A lysine on one of the helices of an acyl carrier protein from the Patescibacteria group marked the site for this antibody Fv, and both the heavy chain (HC) and the light chain (LC) of the starting design touched it. The structures and binding effects described here were model predictions, and experiments might show otherwise.

Target sequence, possibly a single domain: MTDTEILEEIKAIIEKQFGIEHENIEEDMELDQDLNITDLEIDDLISAIEYKYDIKIPEEKAADLVKVSDLVAYVYENINKTI

Starting Fv: VH: EVQLQESGPSLVKPSQTLSLTCSVTGDSRRVTFWSWIRKFPGNKLEYMGYINQRGITIYHPSLKSRISITRDTSKNQYYLQLNSVTTEDTATYYCASTRLGVWGAGTTVTVSS VL: DIVLTQSPATLSVTPGDSVSLSCRASQSVGTDLHWYQQKSHESPRLLIKYASRLMSGIPSRFSGSGSGTDFTLSINSVETEDFGMYFCQQDYNLILTFGGGTKLEIK

The predicted pose of the binder on its target:
């Protein structure tokens, strides 16, 4: 699965969960500062991503996921670690 | 663990408003979507709508003129209100958190005069 | 909204048979297609999420395949506990919908 496909899927999750229109979500945006997603809402977003991709995002790694692109990169690198 | 339970009347007259409550117990922080779903006689399921963690609602288009989904986060309760019911609204009503695979037991509502 | 058409409406089988249930979407839903089982007097139970991902605790005789518009739920060697209703459901867009269901019944 490509990072472009993952980006579009993550945008869809953000739109569905927080009501932010797809066109207002860009990969270089910060979750809290640009998208106004609070710390509690970031936890829920992380949970939604874990559910969709069957991955685990440890709390220490979640703190490093500041931008939309950080989420995409994490998913890209971890979706294929089934071995 | 999260548990969901529906409550409300089992009989409603036509033209009245159906009001149901979904009560949440357990680790409610993991629930980010609250859905109302109904099953008609004949085993057809309809996704009625949901409310997200920002309080934004999305309703099935066939219901949007009659439906309201609201919440009281301090009580961990979610509410369904369906106005102007007819006998076609007779169904078993479920609240669910579909992401967690958790459903209430359902409550059967009959609309009859 | 996205219409999900399930076929057949009823499938009569003998325990031990292998079966396939079809779900077709009116437009592409990618892999955002999920399968539920509902037995009499029970709440729906999620079997498979995202077309092919078997939920924890679901027997391995269940499997799912497909993407886009055509999806299949397969049951290898049906057991008596498998009889009941099966529904597909999509959450590709903001208006979530269910298919009309397939009833799996004993022949």
């Amino acid at each position: 699965m490509t990072d472009t496909e993952i980006l579009e899927e993550i945008k869809a999750i953000i739109e569905k969960q927080f009501g932010i229109e797809h066109e207002n979500i860009e990969e270089d945006m910060e979750l809290d500062q640009d998208l106004n997603i609070t710390d509690l809402e970031i936890d829920d977003l992380i949970s939604a991503i874990e559910y969709k991709y069957d991955i685990k995002i440890p709390e220490e790694k979640a703190a490093d996921l500041v931008k939309v692109s950080d989420l995409v990169a994490y998913v890209y690198e971890n979706i294929n670690k089934t071995i | 663990e999260v548990q969901l339970q529906e409550s409300g009347p089992s009989l409603v007259k036509p033209s009245q408003t159906l009001s149901l409550t979904c009560s949440v117990t357990g680790d409610s922080r993991r629930v980010t979507f609250w859905s109302w779903i109904r099953k008609f006689p004949g085993n057809k399921l309809e996704y009625m709508g949901y409310i997200n963690q920002r309080g934004i609602t999305i309703y099935h288009p066939s219901l949007k003129s009659r439906i309201s989904i609201t919440r009281d986060t301090s009580k961990n309760q979610y509410y369904l209100q369906l106005n102007s019911v007819t006998t076609e609204d007779t169904a078993t009503y479920y609240c669910a958190s579909t992401r967690l695979g958790v459903w209430g037991a359902g409550t059967t509502v009959t609309v009859s005069s | 909204d996205i219409v999900l058409t399930q076929s057949p409406a009823t499938l009569s089988v003998t325990p031990g048979d292998s079966v396939s249930l079809s779900c077709r979407a009116s437009q592409s839903v990618g892999t955002d297609l999920h399968w539920y089982q509902q037995k009499s007097h029970e709440s729906p139970r999620l079997l498979i999420k995202y077309a092919s991902r078997l939920m924890s605790g679901i027997p391995s005789r269940f499997s799912g395949s497909g993407s886009g518009t055509d999806f299949t739920l397969s049951i290898n060697s049906v057991e008596t506990e498998d009889f009941g209703m099966y529904f597909c459901q999509q959450d590709y867009n903001l208006i979530l919908t269910f298919g009309g269901g397939t009833k799996l019944e004993i022949k």

Numbering ran sequentially along each chain, without an antibody scheme, and residues lacking an HC or LC label belong to the target. Each mutant was built on and compared with the reference, the best design up to that point.

The first mutant, HC p.Asn52Ser, shortened a CDR-H2 residue that lay against Gln17 and hydrogen-bonded to its backbone. It scored far below the starting design. The model could not place it reliably on the target, which suggested that this early interface depended on the reach of the asparagine.

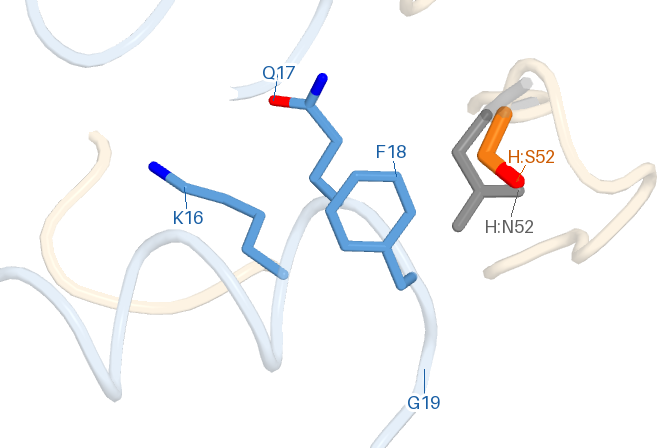
HC p.Asn52Ser laid onto the reference's pose near Lys16, Gln17, Phe18 and Gly19, with the old side chain gray, the new one orange and target residues blue. In every panel, a dashed line is a polar contact in that particular model; some don't hold up in repeat predictions, and the text doesn't count them.

HC p.Thr32Asn/p.Gln53Leu/p.Arg99Asn came together with LC p.Gly30Leu. The threonine had touched Asp44, the glutamine Phe18 and Asp44, and the arginine Gln17, Ala48 and Tyr51; the glycine had no steady partner. The modelled interface improved, and this mutant became the reference. HC Asn32 hydrogen-bonded to Gln17, HC Leu53 rested on Gln17 and Asp44, HC Asn99 formed a backbone hydrogen bond with Tyr51, and LC Leu30 reached Glu9. This comparison alone could not apportion the credit.

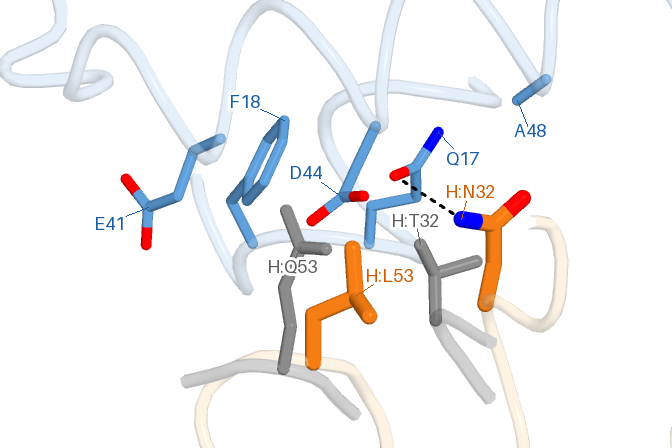
HC p.Gln53Leu/p.Thr32Asn with Gln17, Phe18, Glu41, Asp44 and Ala48.

In CDR-L3, LC p.Asn93Gly removed a side chain that only grazed Lys16. The mutant scored far above the reference and replaced it. Glycine added no contact itself, but HC Tyr50 now met Lys16, LC Tyr92 met Ala12 and LC Thr31 hydrogen-bonded to Glu9, while LC Leu94 left Lys16. Losing the asparagine may have let neighboring loops settle more favorably.

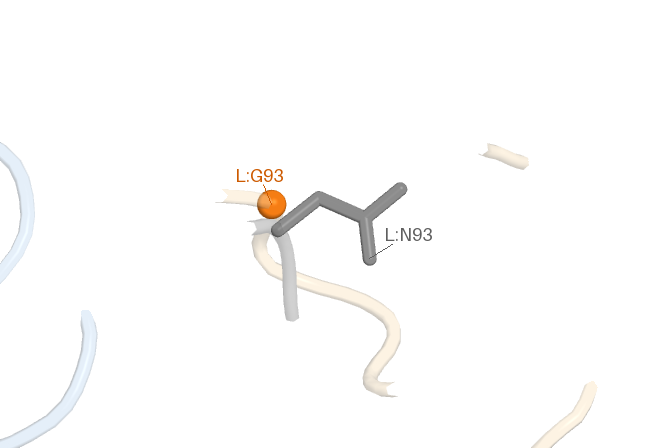
LC p.Asn93Gly, with no target residue close enough to be drawn.

HC p.Tyr50Arg exchanged the ring lying against Lys16 for a positive side chain. By the model, the mutant was far less likely to bind. No dependable pose emerged, plausibly because arginine and Lys16 repelled each other.

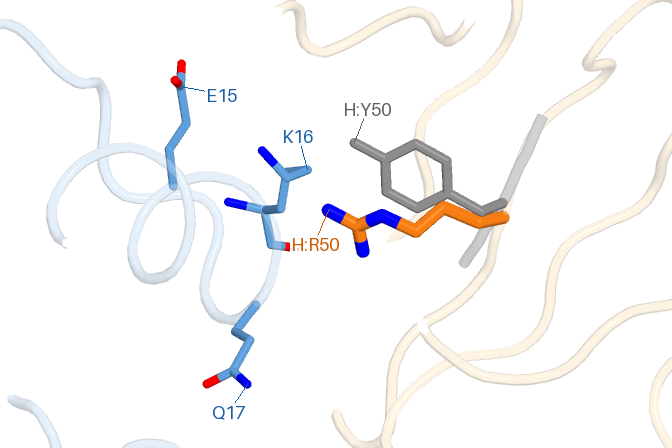
HC p.Tyr50Arg laid onto the reference's pose near Glu15, Lys16 and Gln17.

The next mutant combined HC p.Tyr50Glu/p.Leu53Ile with LC p.Tyr50Asp/p.Tyr92Phe. HC Tyr50 had touched Lys16; HC Leu53, Gln17 and Asp44; LC Tyr50, Tyr51 and Lys52; and LC Tyr92, Ala12 and Lys16. It scored below the reference. HC Glu50 and LC Asp50 formed salt bridges with Lys16 and Lys52 respectively, and HC Ile53 traded Gln17 for Phe18. However, LC Phe92 had no steady contact, and hydrogen bonds to Glu9 and Tyr51 were lost. Exposed salt bridges must compete with water and may not have repaid those losses.

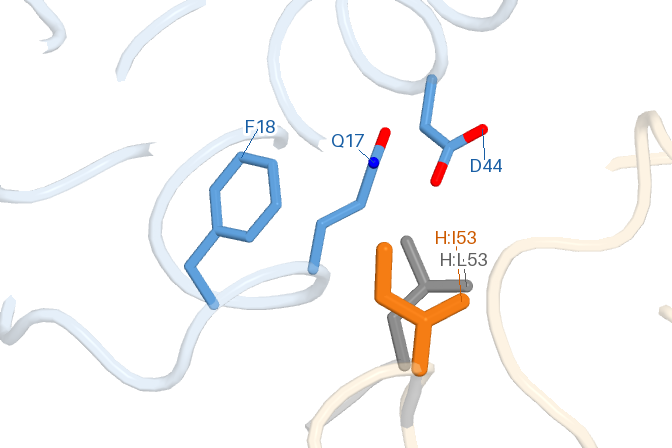
HC p.Leu53Ile with Gln17, Phe18 and Asp44.

LC p.Leu30Gly restored the original CDR-L1 residue where leucine had been lying on Glu5 and Glu9. The modelled interface deteriorated. Glycine touched neither, and HC Tyr50, LC Thr31 and LC Tyr92 lost their recently gained contacts. This isolated the leucine's value: it probably steadied the loop against the nonpolar stems of the glutamates.

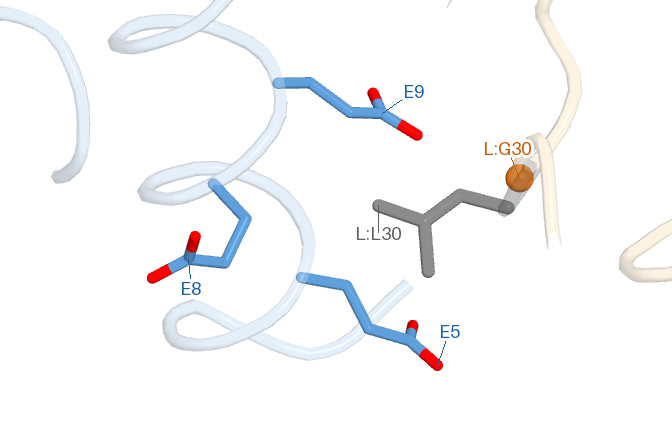
LC p.Leu30Gly with Glu5, Glu8 and Glu9.

With LC p.Tyr92Thr, a small branched residue replaced one that covered Ala12 and made a backbone hydrogen bond with Lys16. The score fell far below that of the reference. Threonine merely brushed Lys16, and HC Tyr50 lost that lysine, although LC Leu94 regained it. A long side chain was apparently needed to reach the helix surface at the small alanine.

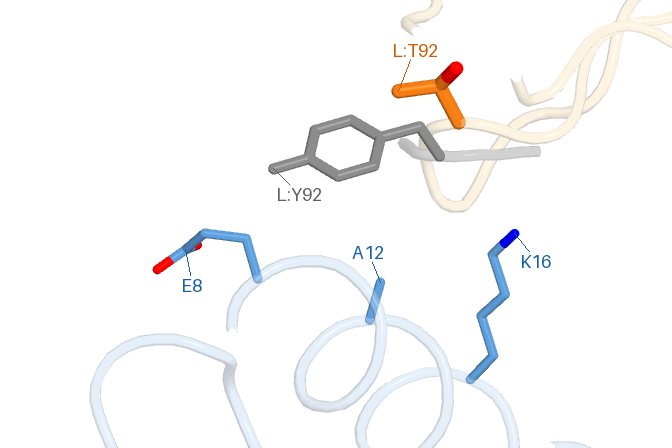
LC p.Tyr92Thr with Glu8, Ala12 and Lys16.

LC p.Tyr50Gly removed the CDR-L2 ring that rested on Tyr51 and Lys52. The modelled interface improved greatly, and the substitution was carried forward. Glycine had no steady contact, but HC Leu100 took over from HC Asn99 in bonding to Tyr51, LC Leu30 reached Glu8 and LC Thr31 reached Met1. LC Arg53 gave up its salt bridge with Asp54. The ring had perhaps obstructed a closer fit, despite its own contacts.

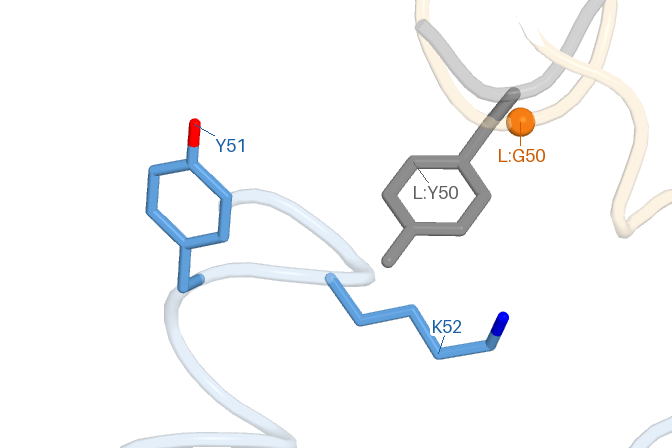
LC p.Tyr50Gly with the target's Tyr51 and Lys52.

HC p.Asn32Phe/p.Asn52Ser was then joined to LC p.Thr31Val/p.Tyr92Leu. Both asparagines had touched Gln17, with HC Asn52 also bonding to the Lys16 backbone. The threonine had contacted Met1 and Glu9, and the tyrosine Glu8, Ala12 and Lys16. The model rated this mutant less likely to bind. HC Phe32 turned to Asp44, Ser47 and Ala48, while HC Ser52 bonded to the Gln17 backbone, so serine could support a pose in this setting. LC Val31, lacking a hydroxyl, kept only Met1, and LC Leu92 held Lys16 but exchanged Glu8 and Ala12 for Glu9. The lost hydrogen bonding to Glu9 was one possible cause.

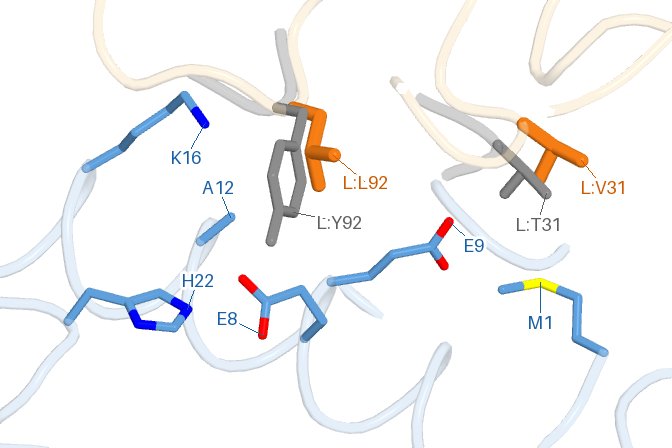
LC p.Tyr92Leu/p.Thr31Val with Met1, Glu8, Glu9, Ala12, Lys16 and His22.

HC p.Phe33Trp enlarged the CDR-H1 ring on Lys16 and Gln17. The mutant scored level with the reference and was not retained. Tryptophan kept both partners, and HC Leu53 gained a backbone hydrogen bond with Gln17. Either ring seemed adequate to cover these long side chains.

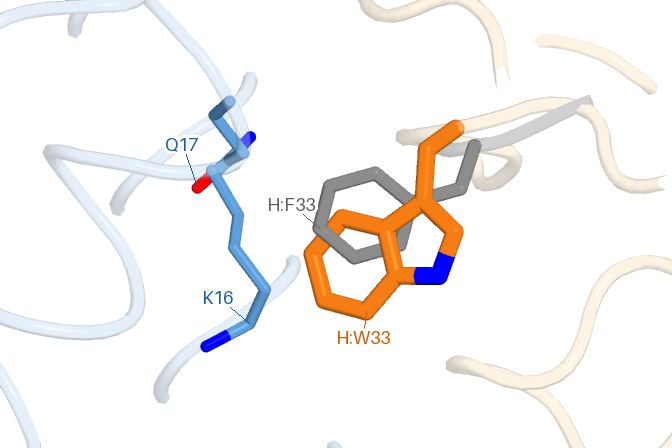
HC p.Phe33Trp with Lys16 and Gln17.

LC p.Leu96Ile moved the branch point of a CDR-L3 side chain touching Lys16. Predicted binding was essentially unchanged, and leucine stayed. Isoleucine made the same contact, suggesting that either shape served.

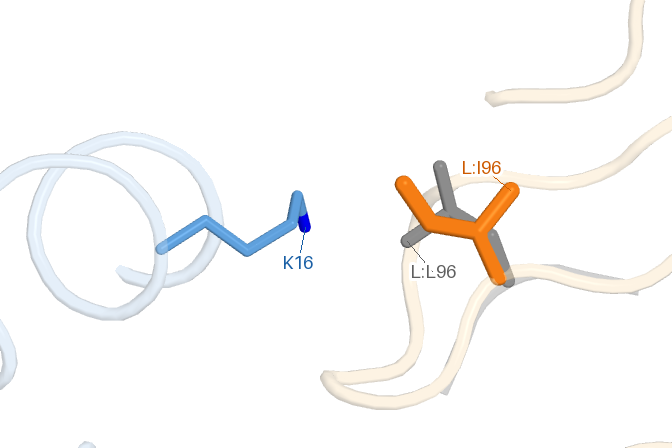
LC p.Leu96Ile with Lys16.

LC p.Gly93Tyr put a ring where glycine scarcely met Lys16. The modelled interface neither improved nor deteriorated appreciably, so glycine remained. Tyrosine also made little contact, while LC Leu94 returned to Lys16. The earlier gain here therefore seemed to reflect removal of asparagine more than any need for glycine.

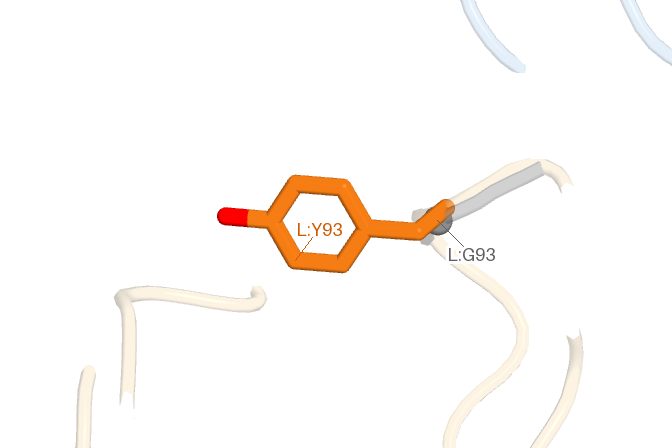
LC p.Gly93Tyr, with no target residue near enough to be shown.

LC p.Asp32Glu lengthened an acid that formed a salt bridge with Lys52 while lying against the like-charged Glu9. This mutant scored below the reference. Glutamate kept the same partners, though LC Leu96 lost Lys16. The extra length may have fitted poorly, but the contacts did not clearly explain the decline.

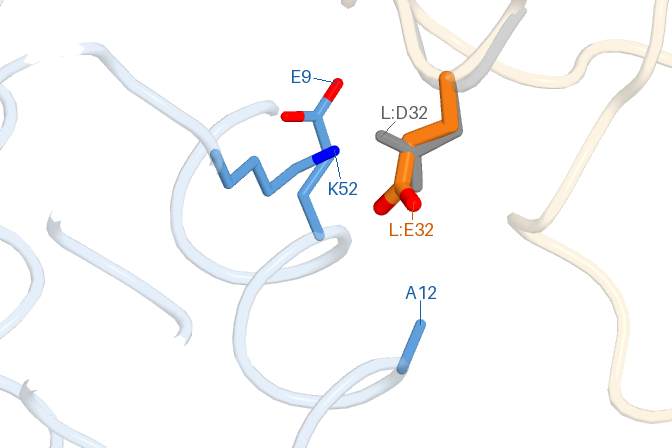
LC p.Asp32Glu with Glu9, Ala12 and Lys52.

Another mutant paired HC p.Gly101Tyr with LC p.Leu30Arg/p.Thr31Ala/p.Leu94Ile. The glycine had skimmed Tyr51. LC Leu30 had covered Glu5, Glu8 and Glu9, LC Thr31 had held Met1 and Glu9, and LC Leu94 had touched Glu15. The modelled interface deteriorated sharply. HC Tyr101 lay on Tyr51, which HC Leu100 no longer packed against, and LC Ile94 kept Glu15. LC Arg30 touched only Glu5, without a salt bridge, and LC Ala31 had no steady partner. A loosened CDR-L1 was a plausible contributor.

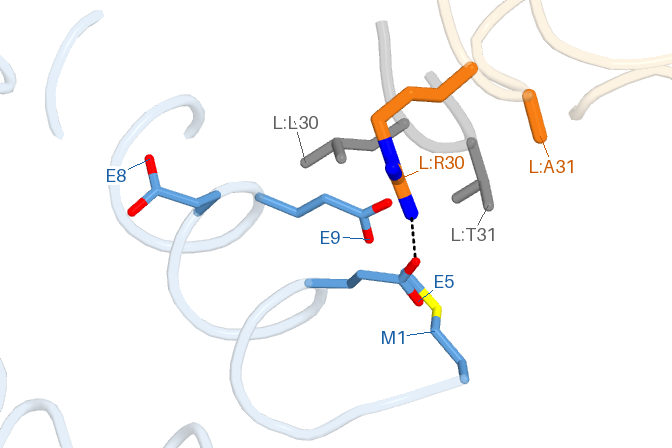
LC p.Leu30Arg/p.Thr31Ala with Met1, Glu5, Glu8 and Glu9.

HC p.Phe33Glu/p.Ile56Val was combined with LC p.Lys49Val/p.Tyr92Thr. The phenylalanine had covered Lys16 and Gln17, and the isoleucine had brushed Phe18 and Gly19. The framework lysine had bonded to the Tyr51 backbone and paired with Asp54, while the tyrosine had contacted Glu8, Ala12 and Lys16. Binding was predicted to be much less likely. HC Glu33 touched Lys16 without a salt bridge, HC Val56 and LC Thr92 barely reached the target, and LC Val49 lost both partners. The threonine had already been costly alone, though the other substitutions may have added to the loss.

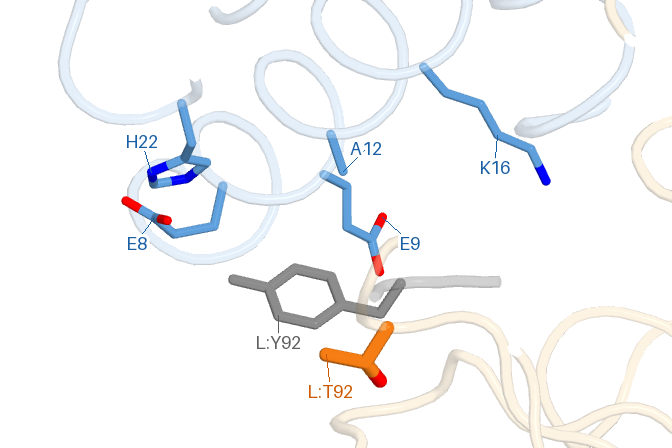
LC p.Tyr92Thr with Glu8, Glu9, Ala12, Lys16 and His22.

The best design thus carried HC p.Thr32Asn/p.Gln53Leu/p.Arg99Asn and LC p.Gly30Leu/p.Tyr50Gly/p.Asn93Gly. It scored far above the start, with a confidently predicted interface.

Its sequence was: VH: EVQLQESGPSLVKPSQTLSLTCSVTGDSRRVNFWSWIRKFPGNKLEYMGYINLRGITIYHPSLKSRISITRDTSKNQYYLQLNSVTTEDTATYYCASTNLGVWGAGTTVTVSS VL: DIVLTQSPATLSVTPGDSVSLSCRASQSVLTDLHWYQQKSHESPRLLIKGASRLMSGIPSRFSGSGSGTDFTLSINSVETEDFGMYFCQQDYGLILTFGGGTKLEIK

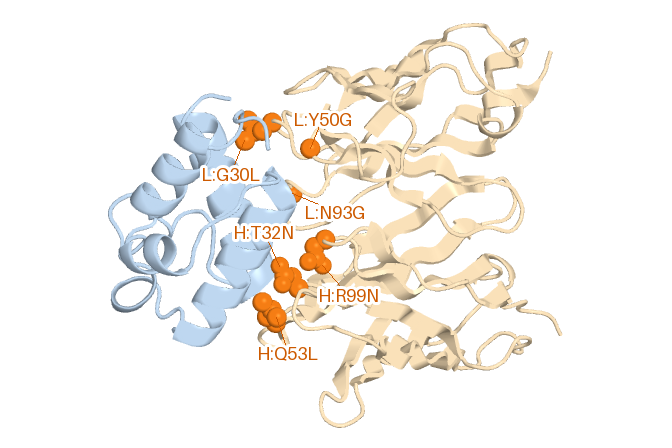
The whole final complex, with the target pale blue, the binder pale orange and side chains that differ from the start as orange spheres.

The predictions favored surrounding Lys16 and Gln17 with rings at HC 33 and HC 50, an aliphatic side chain at LC 96 and hydrogen bonding from HC Asn52. Along the helix from Glu5 to Ala12, they favored leucine at LC 30 and tyrosine at LC 92, with the LC Thr31 hydroxyl meeting Glu9. The short acid LC Asp32 suited Lys52. HC Arg54 paired with Glu41 and LC Lys49 with Asp54, although neither was tested alone.

The model preferred glycine to tyrosine at LC 50, and accepted either at LC 93 in place of asparagine. It disfavored arginine beside Lys16, a longer acid at LC 32, and trimming LC 30, LC 92 or, in the starting design, HC 52. Broad packing and room to settle appeared to serve this target better than additional salt bridges.